# Reading the interface between a minibinder and DinB

The target was the damage-inducible protein DinB from Ignavibacteriota.

Target sequence: MIKEHFLQMLEYDLWANNEIVSILKSTEYPEKCLVLLSHIISAQEIWFERIKKTNSYQILPWDEYTLPECEILVTQCNMKWTDLIKKLKPEEFEKTIQYRNTKGVEFTDSLKDIITHALNHSNYHRAQINQLLSINNLKPAAIDYIFYKRR

Starting binder sequence: RKFTSKDLKYLASFFSAILRIVFNLKKDLSDDSSERVNEQVQEMAKLFIREYKKVKKEGGVSEKELERLKRIIGDFIEDVAKIYEDDAKKR

Folding the sequences together gives this model.
């Protein structure tokens, strides 16, 4: 059940990011919106590399992408996460992952908490993007999770 | 001759649309073929973005640069089509 739940959350994550991309393509958005969207992508890549134990110091959490690059990257990144989660056995979600931050500090977290964090972190920043759109009198993306489910 | 940044944006959006189609369609593939498609997406998207960044930094777009980006998309489509053909033969 946890695997299917996370796969459904990843489907939502891709849909929500594509709604953000669509709104940004049609407006004169504040530059900070693109910075935040780029950060969503970069953070997901960093967490993916921590799980896979690949070298993540080549990806900076605040790397700047153009909107056309973001449009490609939201799909590419989601495909990697989807493939990873599909291959997990149910018991592997409780396994711990050891990783180091950029200062060399070591952390240990469960795989399910890392996945939960990556998804929640994306929601956090999508909310910031919508706030910036709204205060600039631009239409925010209608990306509440329940709207996705009612589709 | 030179092409505008508008031409680059259209090409990137076209590639993005192809990726979304492929992502949806790969659900019909065997696990092995679906993994092959995923590998192609990762490799070719990374290559496209790397080449896209070079052009963006240099200003206007040469015909040679635009053709290189188009070739990446074409190779991706061809490779994915081949994976689908191979998967269909297994059925």
């Amino acid at each position: 059940m946890i695997k299917e739940h996370f796969l459904q959350m990843l489907e939502y994550d891709l849909w929500a990011n594509n709604e953000i991309v669509s709104i940004l393509k049609s407006t004169e958005y504040p530059e900070k919106c693109l910075v935040l969207l780029s950060h969503i992508i970069s953070a997901q890549e960093i967490w993916f590399e921590r799980i896979k134990k690949t070298n993540s110091y080549q990806i900076l959490p605040w790397d700047e992408y153009t909107l056309p690059e973001c449009e490609i990257l939201v799909t590419q990144c989601n495909m990697k996460w989807t493939d990873l989660i599909k291959k997990l056995k149910p018991e592997e979600f409780e396994k711990t992952i050891q990783y180091r931050n950029t200062k060399g500090v070591e952390f240990t977290d469960s795989l399910k908490d890392i996945i939960t964090h990556a998804l929640n972190h994306s929601n956090y920043h999508r909310a910031q993007i919508n706030q910036l759109l709204s205060i600039n009198n631009l239409k925010p993306a209608a990306i509440d999770y329940i709207f996705y489910k009612r589709r | 001759r030179k092409f505008t940044s508008k031409d680059l944006k259209y090409l990137a959006s076209f590639f993005s649309a192809i990726l979304r189609i492929v992502f949806n369609l790969k659900k019909d593939l065997s696990d092995d073929s679906s993994e092959r498609v995923n590998e192609q997406v990762q490799e070719m998207a990374k290559l496209f973005i790397r080449e896209y960044k070079k052009v963006k930094k240099e200003g206007g777009v040469s015909e040679k640069e635009l053709e290189r980006l188009k070739r990446i998309i074409g190779d991706f489509i061809e490779d994915v089509a081949k994976i689908y053909e191979d998967d269909a033969k297994k059925r």

The structures and binding outcomes described here are all predictions, with no experimental measurements behind them.

## Helix 2 along the target's Q76

The first design combined V41A and Q42N in the binder's second helix. Modeling suggested that the binder roughly retained its affinity, and the starting sequence was kept. A41 still lay against the target's M79. N42 kept a hydrogen bond to target Q76 and the contact with target K80, but no longer reached the backbone of Q76, while the binder's E35 picked up packing against target K87. Shortening both side chains apparently cost little.

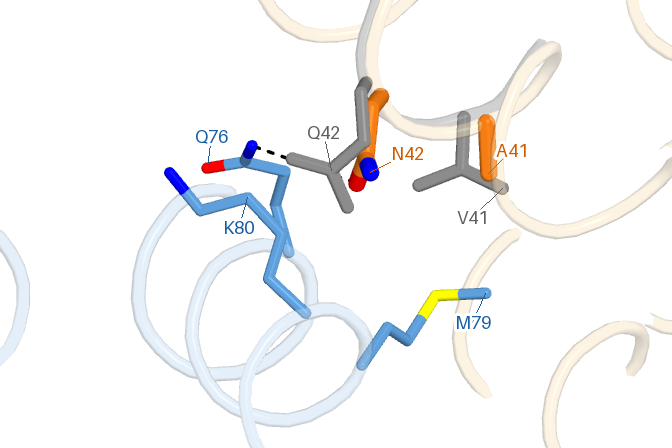
Q42N and V41A beside target Q76, M79 and K80, with old side chains in gray, new ones in orange and target residues in blue. In every panel, a dashed line is a polar contact in that particular model; the description keeps to bonds found in a majority of the models.

Carrying A45L, the binder was predicted to bind far less readily than the start. Leucine sat on target Q76 as alanine had, but the binder's Q42 lost its bond to the Q76 backbone and its I49 came away from target E69. The larger side chain may have pushed the two surfaces apart.

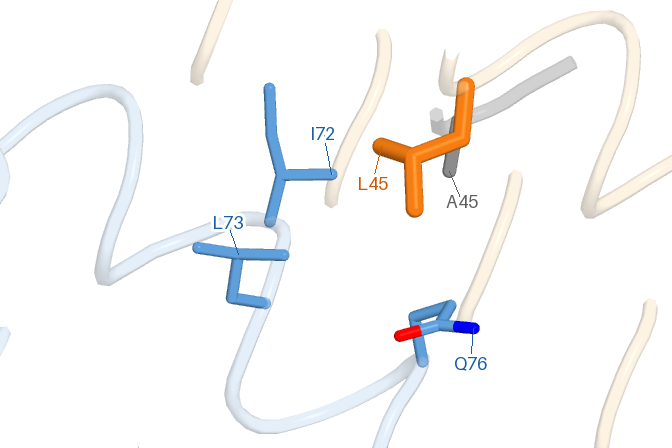
A45L with target I72, L73 and Q76.

The double mutant A45V and I49L was computed to be affinity-enhancing and became the best design so far. V45 touched target I72 as well as Q76, while L49 gave up I72 and stayed on target E69 and L73. The binder's Q42 lost its hydrogen bonds to Q76, and its K26 no longer sat near the like-charged target K86. Valine may have filled space that alanine left open without protruding as far as leucine, although the gain could not be assigned to either mutation alone.

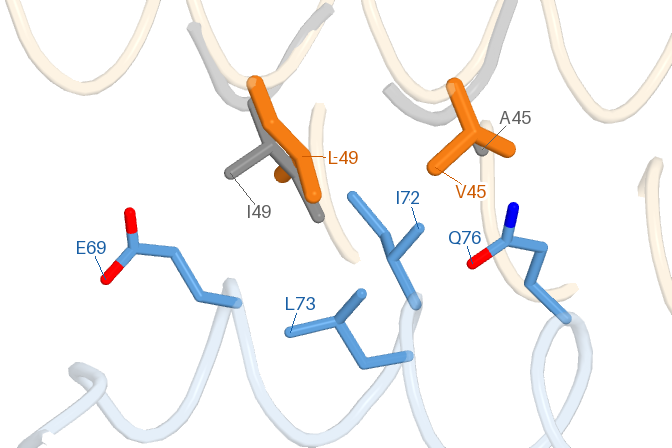
I49L and A45V with target E69, I72, L73 and Q76.

## Both helices, from the target's E71 to K87

In the presence of S16A, on helix 1, predicted binding was enhanced, and the mutation joined V45 and L49 in the best design so far. Serine had hydrogen bonded to the backbone of target E71. Alanine gave that up but still nestled against target E71 and I72, and the binder's F23 gained a contact with target T75. A hydroxyl must shed water to enter an interface, and this one's hydrogen bond may not have repaid the cost.

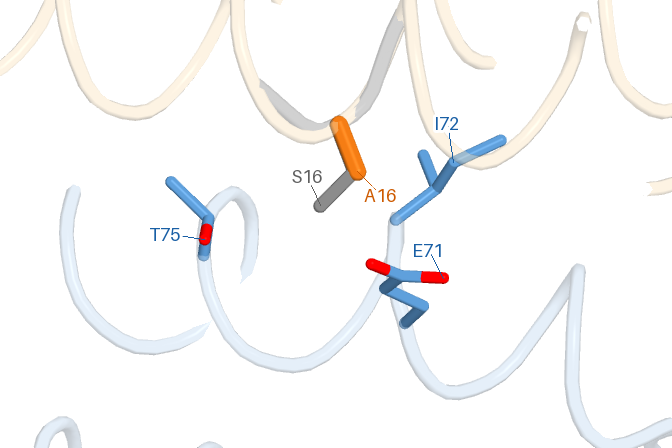
S16A with target E71, I72 and T75.

Under Q42N, now tried alone, modeled binding was essentially unaffected, and glutamine stayed. By this point Q42 only grazed target Q76. Asparagine restored a hydrogen bond there and rested on target K80, while the binder's N38 gained a contact with target M79. As in the first design, the choice of amide seemed unimportant, perhaps because water competes well for such bonds.

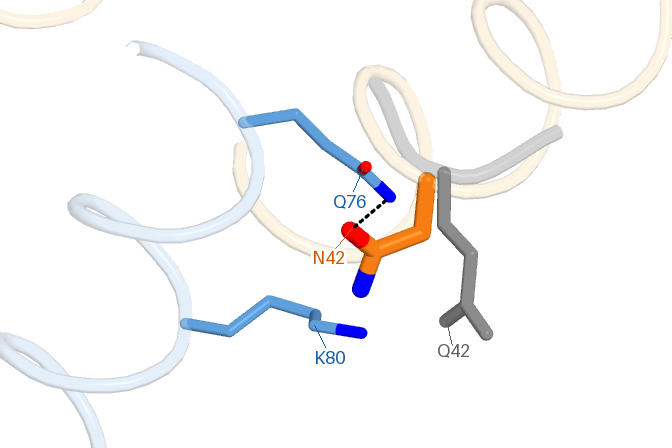
Q42N with target Q76 and K80.

A16R together with K56Q was predicted to be highly detrimental relative to the best design so far. R16 formed a salt bridge with target E71, but the binder's R20 lost its own bridge to that residue, its F23 left target T75, and its K53 lost a bridge to target E69. Q56 touched target T66 just as lysine had. Bulk at position 16 was the likelier culprit, though the paired mutations left that unproven.

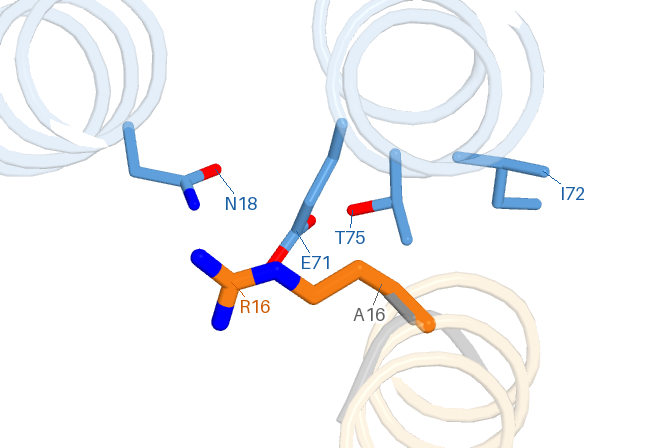
A16R with target N18, E71, I72 and T75.

Modeling suggested that, upon V45I, the binder lost affinity, so valine remained. Isoleucine met the same target residues, I72 and Q76, and the contacts alone did not explain the loss. Taken with the earlier leucine, the result suggested a site with room for valine but little more.

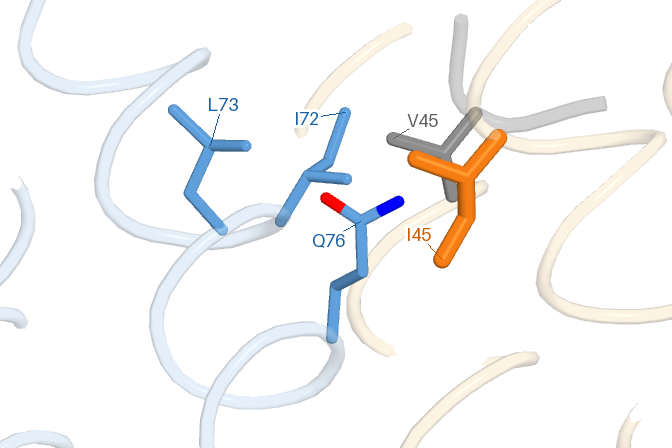
V45I with target I72, L73 and Q76.

With E35Q in helix 2, the binder was expected to bind about as before, and the mutation was not kept. A salt bridge to target K87 became a hydrogen bond to the same lysine. The negative charge seemed dispensable, at least with a polar partner still available to K87.

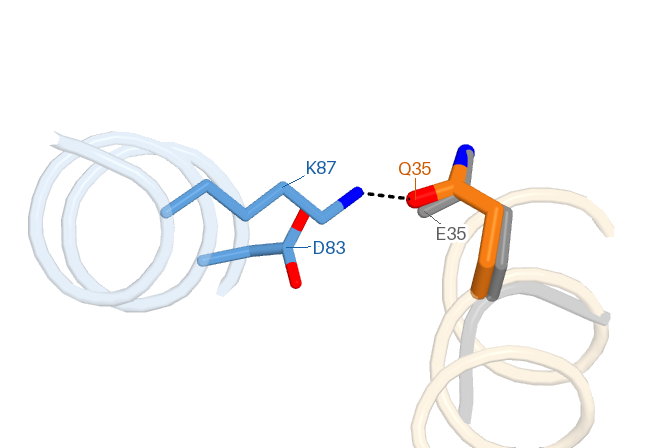
E35Q with target D83 and K87.

## The binding face of helix 1

The A16E mutant was classed by prediction as strongly affinity-reducing. Glutamate added packing and a hydrogen bond with target T75, but put its negative charge next to target E71. The bridge from binder R20 to E71 disappeared, as did the contact from binder F23 to T75. Both losses had also accompanied arginine at position 16, so side-chain size was probably a shared problem, with repulsion adding to it here.

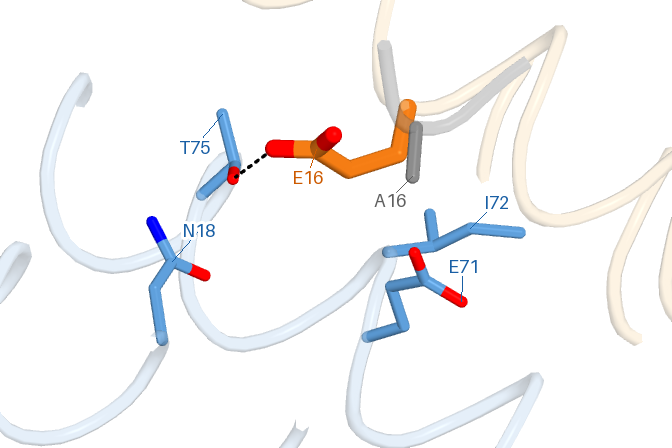
A16E with target N18, E71, I72 and T75.

In the presence of L19R and R20Y, predicted binding was greatly diminished. L19 had lain against target I72 and T75, while R20 had paired with target E71 and leaned on T75. The mutant could not be placed reliably on the target, so its new contacts were unknown. Putting a charge into a nonpolar contact and removing a salt bridge could each have done harm.

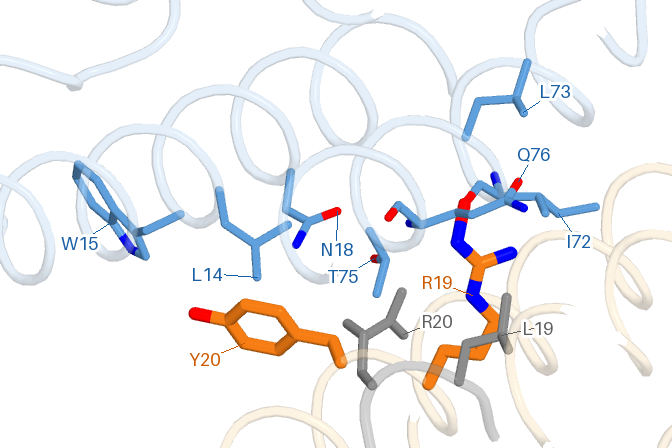
L19R and R20Y with target residues including L14, N18, I72, T75 and Q76.

Under K9F, computed binding was about the same, and lysine was retained. Phenylalanine kept the contact with target P68 and added one with target K25. The extra contact brought no clear benefit, possibly because this position lay toward the rim of the interface, where a ring would stay partly exposed.

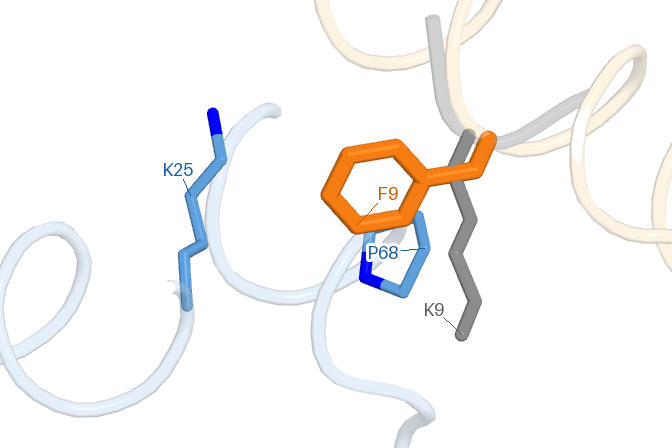
K9F with target K25 and P68.

The pairing of A16K and F23V was predicted to be very damaging relative to the best design so far. No trustworthy bound arrangement emerged. In the parent, A16 had fitted against target E71 and I72, and the F23 ring had spanned target L14, T75, N78, M79 and T82. Valine could hardly cover that patch, and lysine was another long side chain at position 16, so either mutation might have been enough.

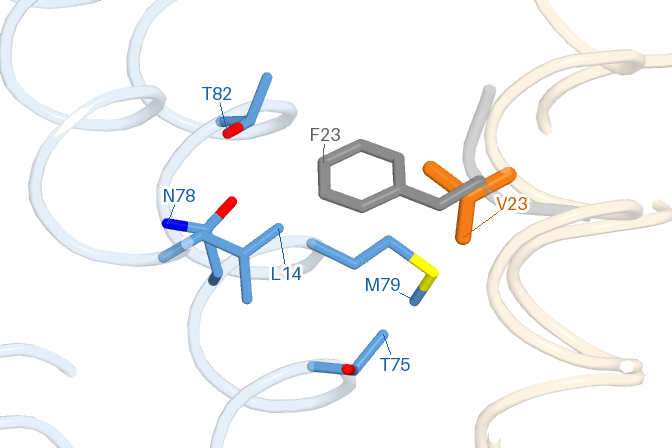
F23V with target L14, T75, N78, M79 and T82.

## Around the target's P68 and E69

Modeling suggested that, upon L49T, the binder held roughly the same affinity, and leucine stayed. Leucine had touched target E69 and L73, whereas threonine only brushed E69. The binder's V45, K53 and K56 lost contacts with target I72, E69 and T66, respectively. Meanwhile its L19 reached target Q76 and M79 and its Y52 reached T66, gains that may have offset the losses.

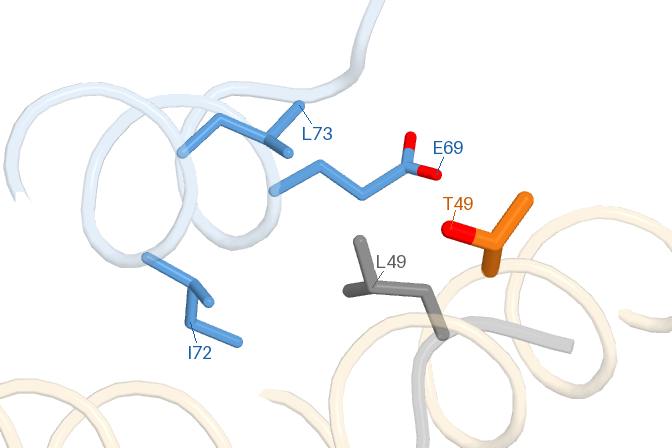
L49T with target E69, I72 and L73.

Given A12K and R20K, the binder was predicted to bind far less readily. A12 had sat against target P68, and R20 had bridged to target E71, but the mutant's placement was too uncertain for its contacts to be read. Lysine may have been too long for position 12, or it may have failed to reproduce arginine's geometry at position 20 despite carrying the same charge.

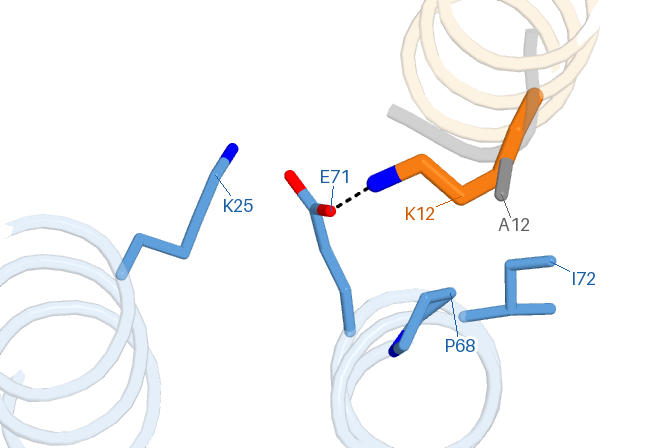
A12K with target K25, P68, E71 and I72.

## The margins of the interface

The E51L mutant was computed to be affinity-enhancing and became the best design so far. Neither glutamate nor leucine at this helix 2 position made a steady contact with the target. Elsewhere, the binder's L19 gained target Q76 and M79 and its Y52 gained target T66, while its A12, V45 and L49 lost packing on target P68, I72 and L73, respectively. The same gains had appeared with L49T to no advantage, so the contacts did not account for the result. Leucine favors helices and may have steadied the binder's own fold.

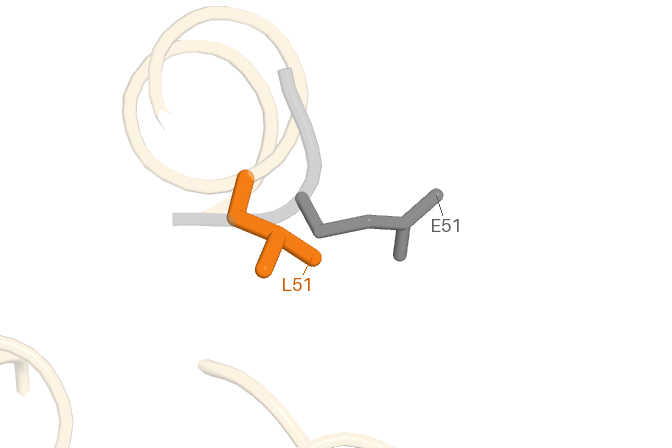
E51L, with no target residue near enough to be drawn.

In the presence of S34V and N38V, modeled binding was sharply diminished. S34 had only skimmed target D83, whereas N38 had hydrogen bonded to it, and the mutant gave no dependable bound structure. Valine's side chain cannot donate a hydrogen bond to a carboxylate, and its branching is awkward in a helix. Loss of the N38 bond was a plausible cause, but neither mutation was tested alone.

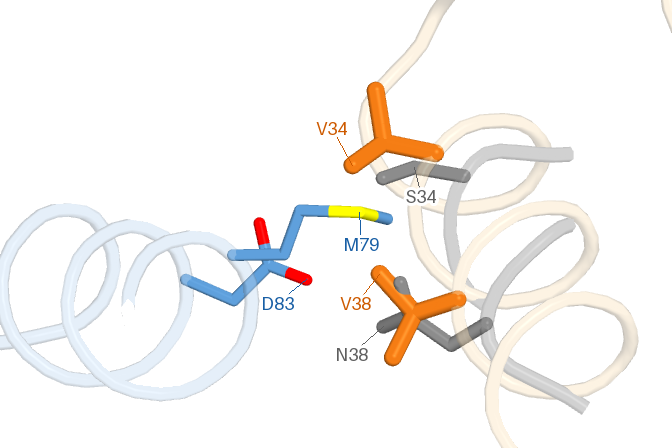
N38V and S34V laid onto the earlier design's pose, with target M79 and D83.

Under A12E, predicted binding was far worse. Alanine had made only glancing contact with target P68 and I72. Glutamate pressed on both and on target E71, bringing two negative charges together. The binder's S13 lost its hydrogen bond to E71, its A16 left I72 and its L19 left target Q76. New contacts farther along, including a salt bridge from binder K27 to target E11, did not compensate. Crowding and repulsion may have shifted helix 1, and crowding would also fit the earlier lysine at this position.

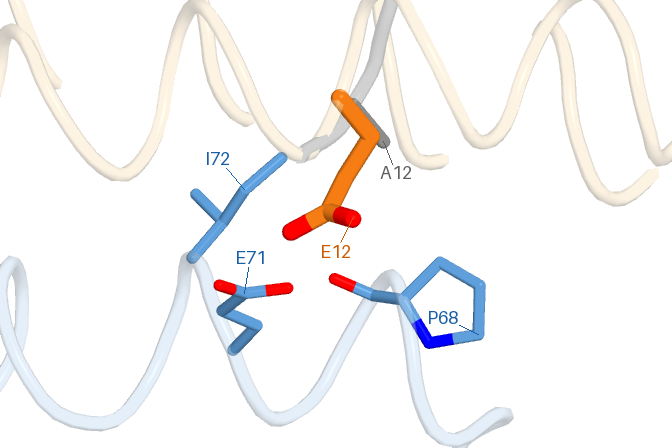
A12E with target P68, E71 and I72.

## What the DinB surface asks of a binder

The best design overall carried S16A, A45V, I49L and E51L. It was predicted to bind far better than the start, and its interface was modeled with confidence.

Final binder sequence: RKFTSKDLKYLASFFAAILRIVFNLKKDLSDDSSERVNEQVQEMVKLFLRLYKKVKKEGGVSEKELERLKRIIGDFIEDVAKIYEDDAKKR

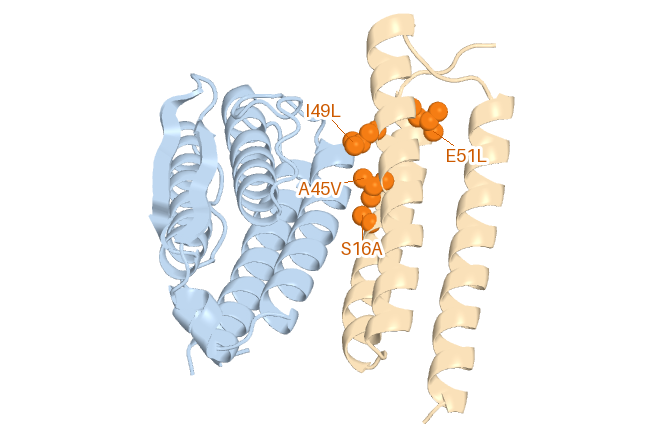
The whole final complex, with the target in pale blue, the binder in pale orange and the side chains that differ from the start as orange spheres.

The predictions favored a binder that laid nonpolar side chains along the target's helix from P68 to T82. The binder's F15 and F48 met target I72, its L19 covered target T75, Q76 and M79, its F23 spread over the patch around target L14 and M79, and its Y52 rested on target T66, P68 and E69. Polar contacts flanked these, from binder S13 to target K25 and E71, from binder R20 to E71, and from binder K26 and N38 to target D83. The binder's L19, R20, F23 and N38 looked worth preserving, although each was changed only in a double mutant.

Close to the target, the predictions favored small side chains, with alanine at binder positions 12 and 16 and valine at 45. They also favored leucine over glutamate at 51, away from direct contact. Binder positions 9, 35, 41, 42 and 49 tolerated the substitutions tried. The choices to avoid were leucine or isoleucine at 45 and long, charged residues at 12 or 16, notably an acid beside target E71, even where they offered a new hydrogen bond or salt bridge.